# Minibinder variants against an HTH cro/C1-type domain-containing protein

Target, an HTH cro/C1-type domain-containing protein: MGIAVSTESKGPAGSNSRGGPTDYQRIAKLDMENEVKPPSTVSPSVGAAIAKGRQDKKDAEGKSMSQKDLATKINEKPSVIADYEAGRAIPNVALLAKIERAIGVKLRGDPKLIGTPLPGPGSKKK

Starting binder: SYAAENALDRRLEERSLRNMEYYNALWERLDDLKERSGSGRDRALYARLMRETSRHNKANIDMYQAVSARVARRAQ

Predicted starting complex, target first:
């Protein structure tokens, strides 16, 4: 039992969720006629963009970032990076966003822009 | 029974796959809302929801992998 007794006097307004998991399952049922196929793994082009972007990221001594270096930077196991680069992984978009920021190249959104440099820090363009 | 357990695991596998696509789409939607928000309060809310969505998706992917491995072991 935690001491953190929540006094939600200003509680989050908004969704009147009656049950978190059931809301998700209701949405999934609405998509039943669009049968969900087994998830694709990371596409070859995204995997290649990760590898190239990582290798193009040089430290002060001109050395490319290793898979282990990238994994450490985003707090993941090195095998996760290897699986993403090889196209074996089931993509987690939040993880792709972390990788994207770490290596400075676009990995999500318009397929034609994958592998291109991200906008500089403090610039938000979609 | 073995057959009943395997059938349940297959259904959990399929549901987890659909959940992954839903959570990925939700995360992208929340990111878009955060980018469009002019309020620091709203941006912080969306960022929190994105972290929660990411945690749920990680748990869901982990469950899929565990269940899939169990199904594979039964087939051998």
């Amino acid at each position: 039992m935690g001491i953190a007794v929540s006094t939600e006097s200003k509680g989050p307004a908004g969704s009147n969720s009656r049950g978190g998991p059931t809301d998700y399952q209701r949405i999934a049922k609405l998509d039943m006629e669009n049968e969900v196929k087994p998830p694709s793994t990371v596409s070859p082009s995204v995997g290649a963009a990760i590898a190239k972007g990582r290798q193009d990221k040089k430290d002060a001594e001109g050395k490319s970032m290793s898979q282990k270096d990238l994994a450490t930077k985003i707090n993941e196991k090195p095998s996760v990076i290897a699986d993403y680069e090889a196209g074996r992984a089931i993509p987690n978009v939040a993880l792709l966003a972390k990788i994207e920021r770490a290596i400075g190249v676009k990995l999500r959104g318009d397929p034609k822009l994958i592998g291109t440099p991200l906008p500089g820090p403090g610039s938000k363009k979609k | 029974s073995y057959a009943a357990e395997n059938a349940l695991d297959r259904r959990l596998e399929e549901r987890s796959l659909r959940n992954m696509e839903y959570y990925n789409a939700l995360w992208e939607r929340l990111d878009d809302l955060k980018e469009r928000s002019g309020s620091g309060r709203d941006r912080a809310l969306y960022a929190r929801l994105m972290r929660e969505t990411s945690r749920h998706n990680k748990a869901n992917i982990d469950m899929y992998q565990a269940v899939s491995a169990r199904v594979a072991r039964r087939a051998q």

All structures and binding outcomes described here are computed predictions, not measurements.

## 1. W27F

W27F, in binder helix 1, leaves the modelled interaction about level with the starting design, which remains the template, the best design so far. Phe27 touches target Val93, Ala94 and Ala97 just as Trp27 does, suggesting that a smaller aromatic ring can cover this nonpolar patch. The pose shifts and binder Arg11 reaches target Ile27 and Asp31, without net benefit.

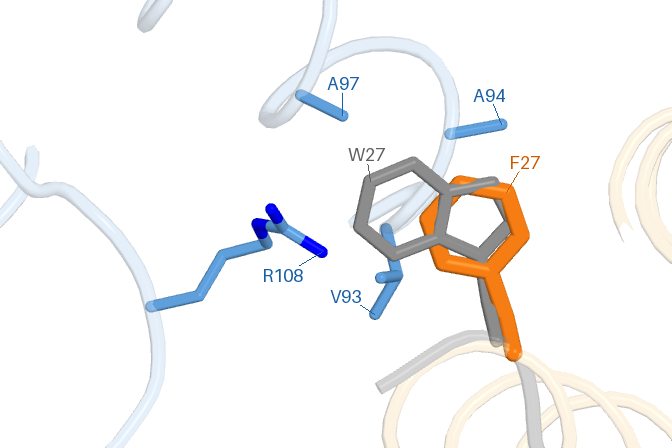
W27F near target Val93, Ala94, Ala97 and Arg108, with the old side chain gray, the new one orange and target residues blue. These views use one predicted model apiece and draw its polar contacts as dashes; the discussion ignores those that don't recur across predictions.

## 2. D32E

The calculation is indifferent to D32E in helix 1, and the template stays. Although the pose moves, neither acidic side chain keeps a contact with the target.

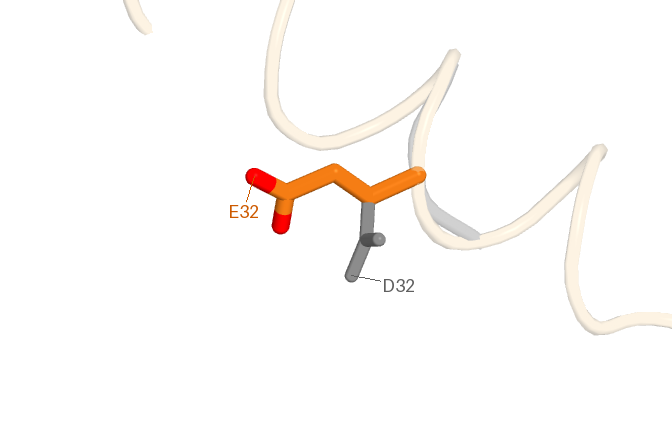
D32E, with no target residue near enough to draw.

## 3. E21L

E21L, also in helix 1, is disfavored by the calculation and dropped. Binder Glu21 only grazes target Val36, Lys37 and Pro39, yet with leucine the binder cannot be placed reliably. Losing a negative charge near Lys37 may matter, but such light contacts do not settle the cause.

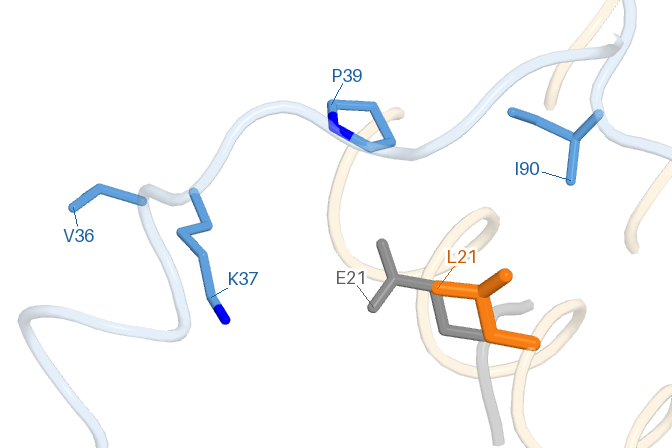
E21L beside target Val36, Lys37, Pro39 and Ile90.

## 4. E13Q and E14R

With E13Q and E14R in helix 1, the modelled interaction gets stronger, and this candidate becomes the template. Neither glutamate has a steady partner, whereas in the shifted pose Gln13 rests on target Val36 and Arg14 on target Met32 and Val36. Removing negative charge near an acidic stretch of the target plausibly helps too. The effects of the two replacements cannot be separated.

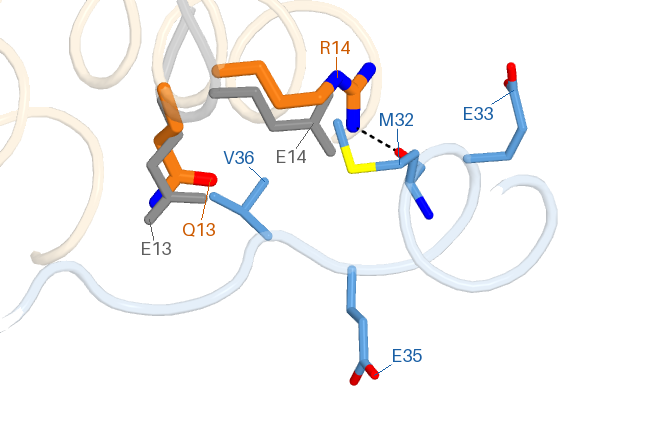
E13Q and E14R with target Met32, Glu33, Glu35 and Val36.

## 5. A4L and Q65H

Combining A4L in helix 1 with Q65H in helix 2 is favored by the calculation, and both enter the template. Leu4 brushes target Ile27, where alanine has no lasting contact, and His65 sits against target Ile90 more fully than glutamine does.

The pose also shifts: binder Arg10 gains a salt bridge to target Asp31, while binder Arg14 and Asn24 gain hydrogen bonds to the target backbone at Asn34 and Pro91, respectively. Either replacement could be responsible, perhaps through this repositioning.

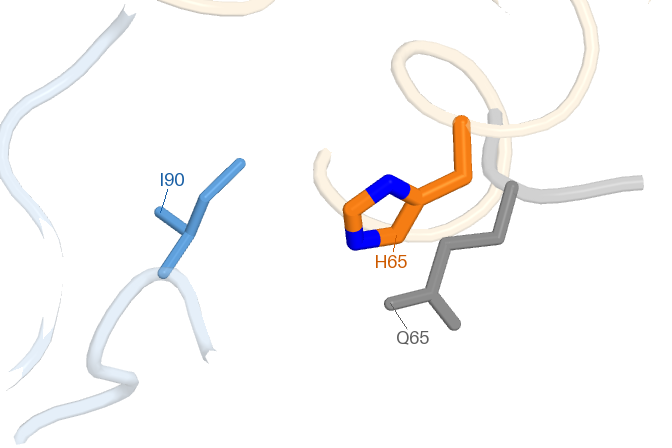
Q65H next to target Ile90.

## 6. L4I

L4I makes no appreciable difference to predicted binding and is not kept. Isoleucine loses the faint contact between binder Leu4 and target Ile27, which suggests that this contact contributes little.

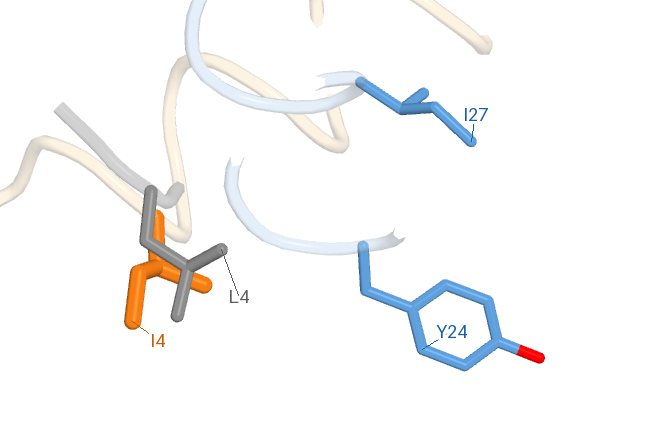
L4I with target Tyr24 and Ile27.

## 7. S54A

The candidate carrying S54A in helix 2 is computed to be on a par with the template, which stands. Serine and alanine both skim target Asn92 and Ala94, so the hydroxyl appears dispensable.

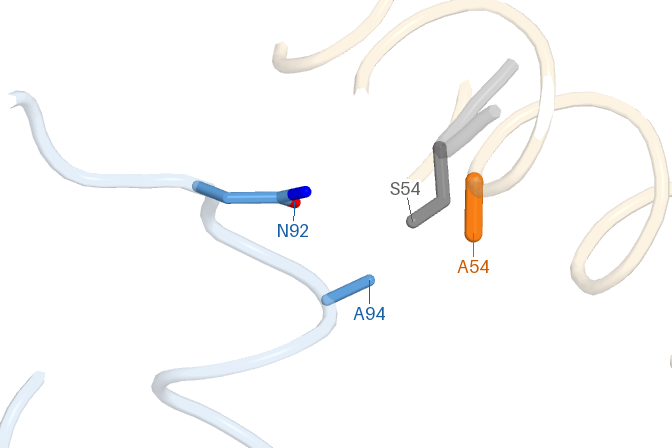
S54A near target Asn92 and Ala94.

## 8. R10N and E28V

R10N and E28V, both in helix 1, leave the modelled interaction essentially unchanged, and neither is retained. Binder Arg10 pairs with target Asp31 and lies against target Glu35 and Val36, while Asn10 only just reaches that aspartate. Val28 keeps Glu28's contact with target Val93 but cannot pair with target Arg108. These salt bridges may be worth little, as is common near solvent, or the shifted pose may compensate.

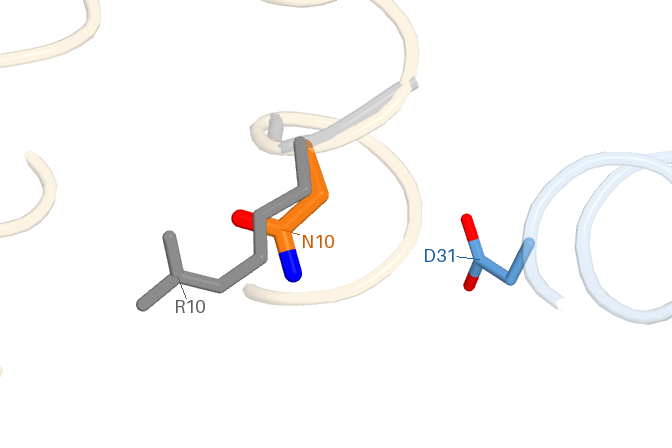
R10N beside target Asp31.

## 9. R10M and N24G

The modelled interaction gets far weaker with R10M and N24G in helix 1, so the template is unchanged. Met10 gives up the arginine's contacts and merely grazes target Glu35. Gly24 loses Asn24's hydrogen bonds to the backbone of target Pro91 and Val93. As the pose moves, binder Gln13 and Arg14 also let go of target Val36 and Asn34, respectively.

Since candidate 8 tolerates losing Arg10, N24G is the likelier cause, though it is not tested alone. Glycine has no side-chain amide and tends to destabilize helices.

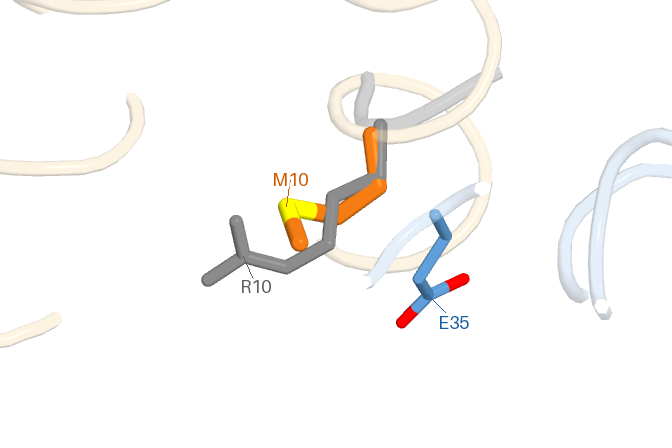
R10M near target Glu35.

## 10. N6H and N24Y

The helix 1 pair N6H and N24Y is strongly disfavored by the calculation and discarded. No dependable pose emerges. In the template, Asn6 lightly touches target Asp31, while Asn24 bonds to the target backbone at Pro91 and Val93. Tyrosine is probably too bulky to reproduce that close fit, but His6 may share the blame.

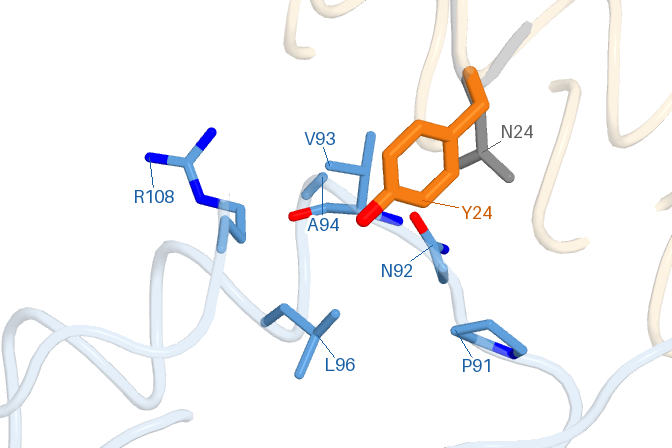
N24Y overlaid on the template's pose, with target Pro91, Asn92, Val93, Ala94, Leu96 and Arg108.

## 11. Q13Y and R14T

Q13Y with R14T weakens the modelled interaction, and the template keeps its residues. Tyr13 trades Gln13's contact with target Val36 for glancing ones with Lys37, Pro38 and Pro39. Thr14, probably too short, loses the arginine's hold on target Val36 and the Asn34 backbone. In the altered pose, binder Arg10 also leaves target Val36, and binder His65 leaves target Ile90.

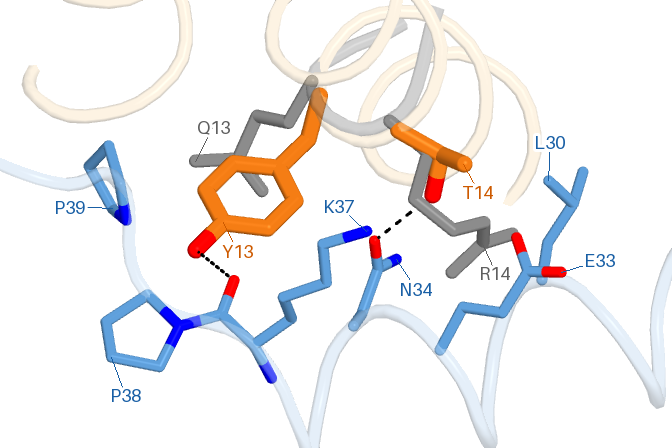
Q13Y and R14T with target Leu30, Glu33, Asn34, Lys37, Pro38 and Pro39.

## 12. L4I and R10F

Predicted binding holds steady with L4I and R10F, and neither is carried forward. Position 4 exchanges a marginal contact with target Ile27 for one with target Tyr24. Phe10 lies against target Asp31 and Glu35 without the arginine's salt bridge, again suggesting that this charge pair is optional.

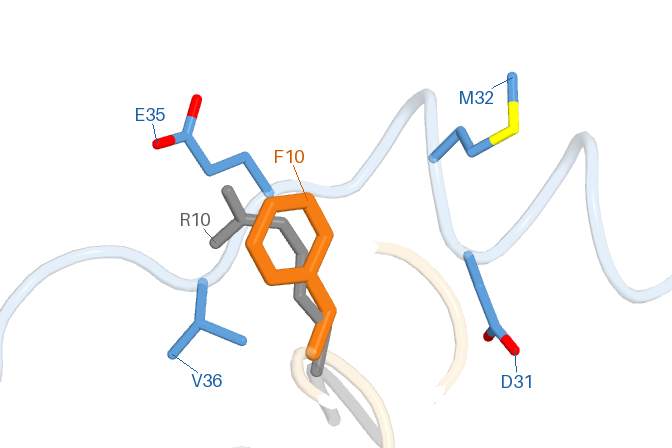
R10F among target Asp31, Met32, Glu35 and Val36.

## 13. M20T

The calculation favors M20T in helix 1, making this candidate the template. Binder Met20 rests on target Ile90, whereas the smaller Thr20 only skirts Ile90 and Pro91. The contacts do not explain the gain, although less bulk might suit the approach to this loop.

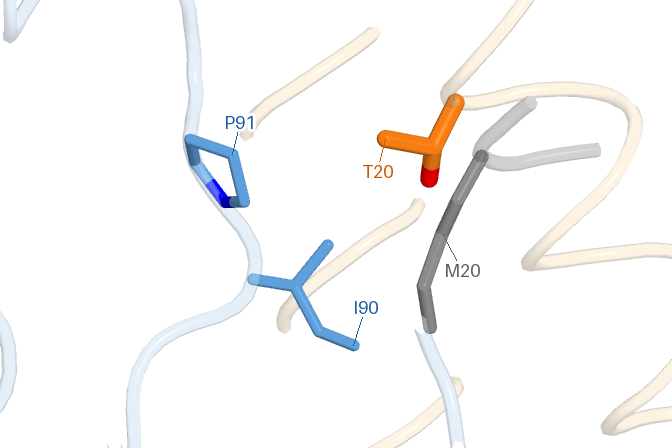
M20T beside target Ile90 and Pro91.

## 14. N6K

With N6K in helix 1, the modelled interaction becomes much weaker, and the template keeps Asn6. Asparagine here hardly meets target Asp31, and lysine might seem a natural partner for that acid, yet the candidate has no reliable pose. The cause is unclear, but the result cautions against blaming candidate 10 on N24Y alone.

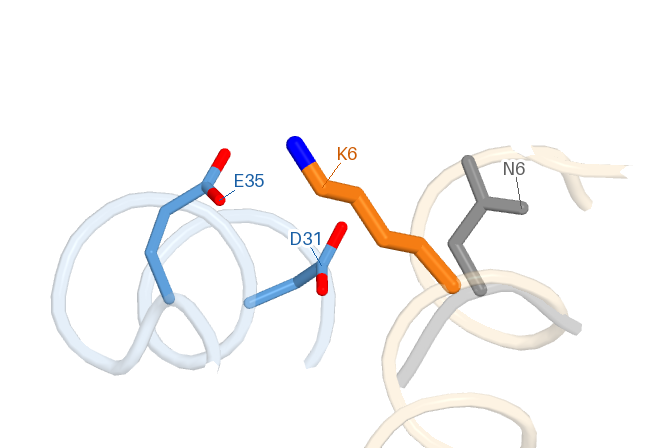
N6K overlaid on the template's pose, near target Asp31 and Glu35.

## 15. L17Y

L17Y in helix 1 is disfavored by the calculation and set aside. Binder Leu17 sits on target Pro39, while Tyr17 spreads across Lys37, Pro38 and Pro39 in a shifted pose. The larger ring may push the binder out of a better arrangement despite its wider reach.

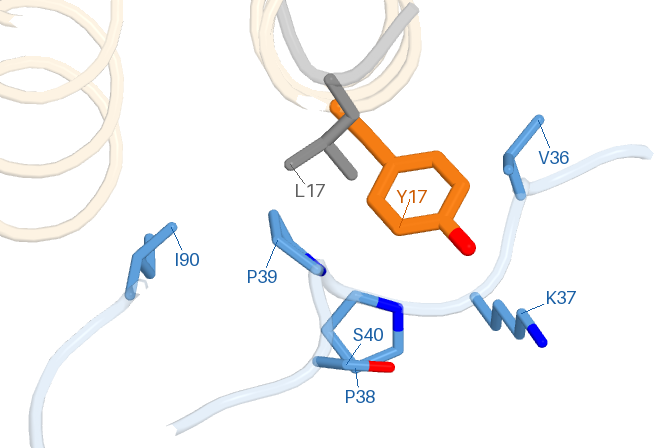
L17Y with target Val36 through Ser40 and Ile90.

## 16. N57I

N57I in helix 2 strengthens the modelled interaction and is kept. Both side chains lie against target Asn92, but binder Asp31 now regains the salt bridge to target Arg108 seen in the starting design. Isoleucine suits a helix better than asparagine and offers more nonpolar surface, either of which might improve the fit.

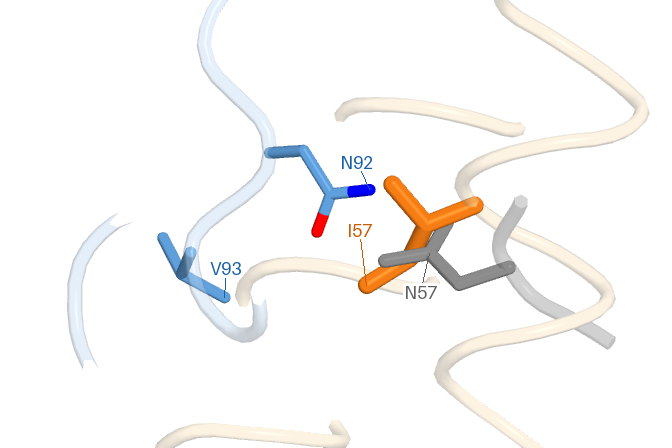
N57I next to target Asn92 and Val93.

## The resulting design

Candidate 16 is the best overall, and the calculation favors it over the start by a large margin. It carries A4L, E13Q, E14R, M20T, N57I and Q65H, and its interface is predicted with confidence.

Final binder: SYALENALDRRLQRRSLRNTEYYNALWERLDDLKERSGSGRDRALYARLMRETSRHIKANIDMYHAVSARVARRAQ

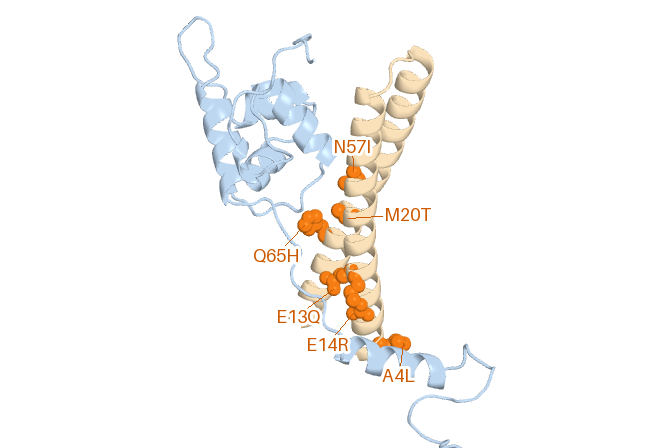
The final complex, with the target pale blue, the binder pale orange and side chains that differ from the start as orange spheres.

## What this target wants from a binder

Around target Ile90 to Ala97, the predictions favor nonpolar cover combined with hydrogen bonds to the backbone. Binder Asn24 supplies a compact amide for target Pro91 and Val93. An aromatic residue at binder position 27, tryptophan or phenylalanine, covers target Val93, Ala94 and Ala97. From helix 2, Ile57, Ile61 and Tyr64 together meet target Asn92, Ile90 and Pro39, and threonine is preferred to methionine at binder position 20. Binder Glu28 and Asp31 pair with target Arg108, although Glu28 appears replaceable.

Along target Asp31 to Pro39, the predictions favor a neutral amide and a long basic side chain, binder Gln13 and Arg14, tested only as a pair. Both contact target Val36, and the arginine also reaches target Asp31 and the Asn34 backbone. Binder Arg11 pairs with the same aspartate, and binder Leu17 provides a medium-sized nonpolar partner for target Pro39.

The predictions argue against glutamates or the tyrosine and threonine combination at binder positions 13 and 14, and against lysine at 6, tyrosine at 17 and leucine at 21. They also favor keeping Asn24, with the caveat that both candidates replacing it carry a second change.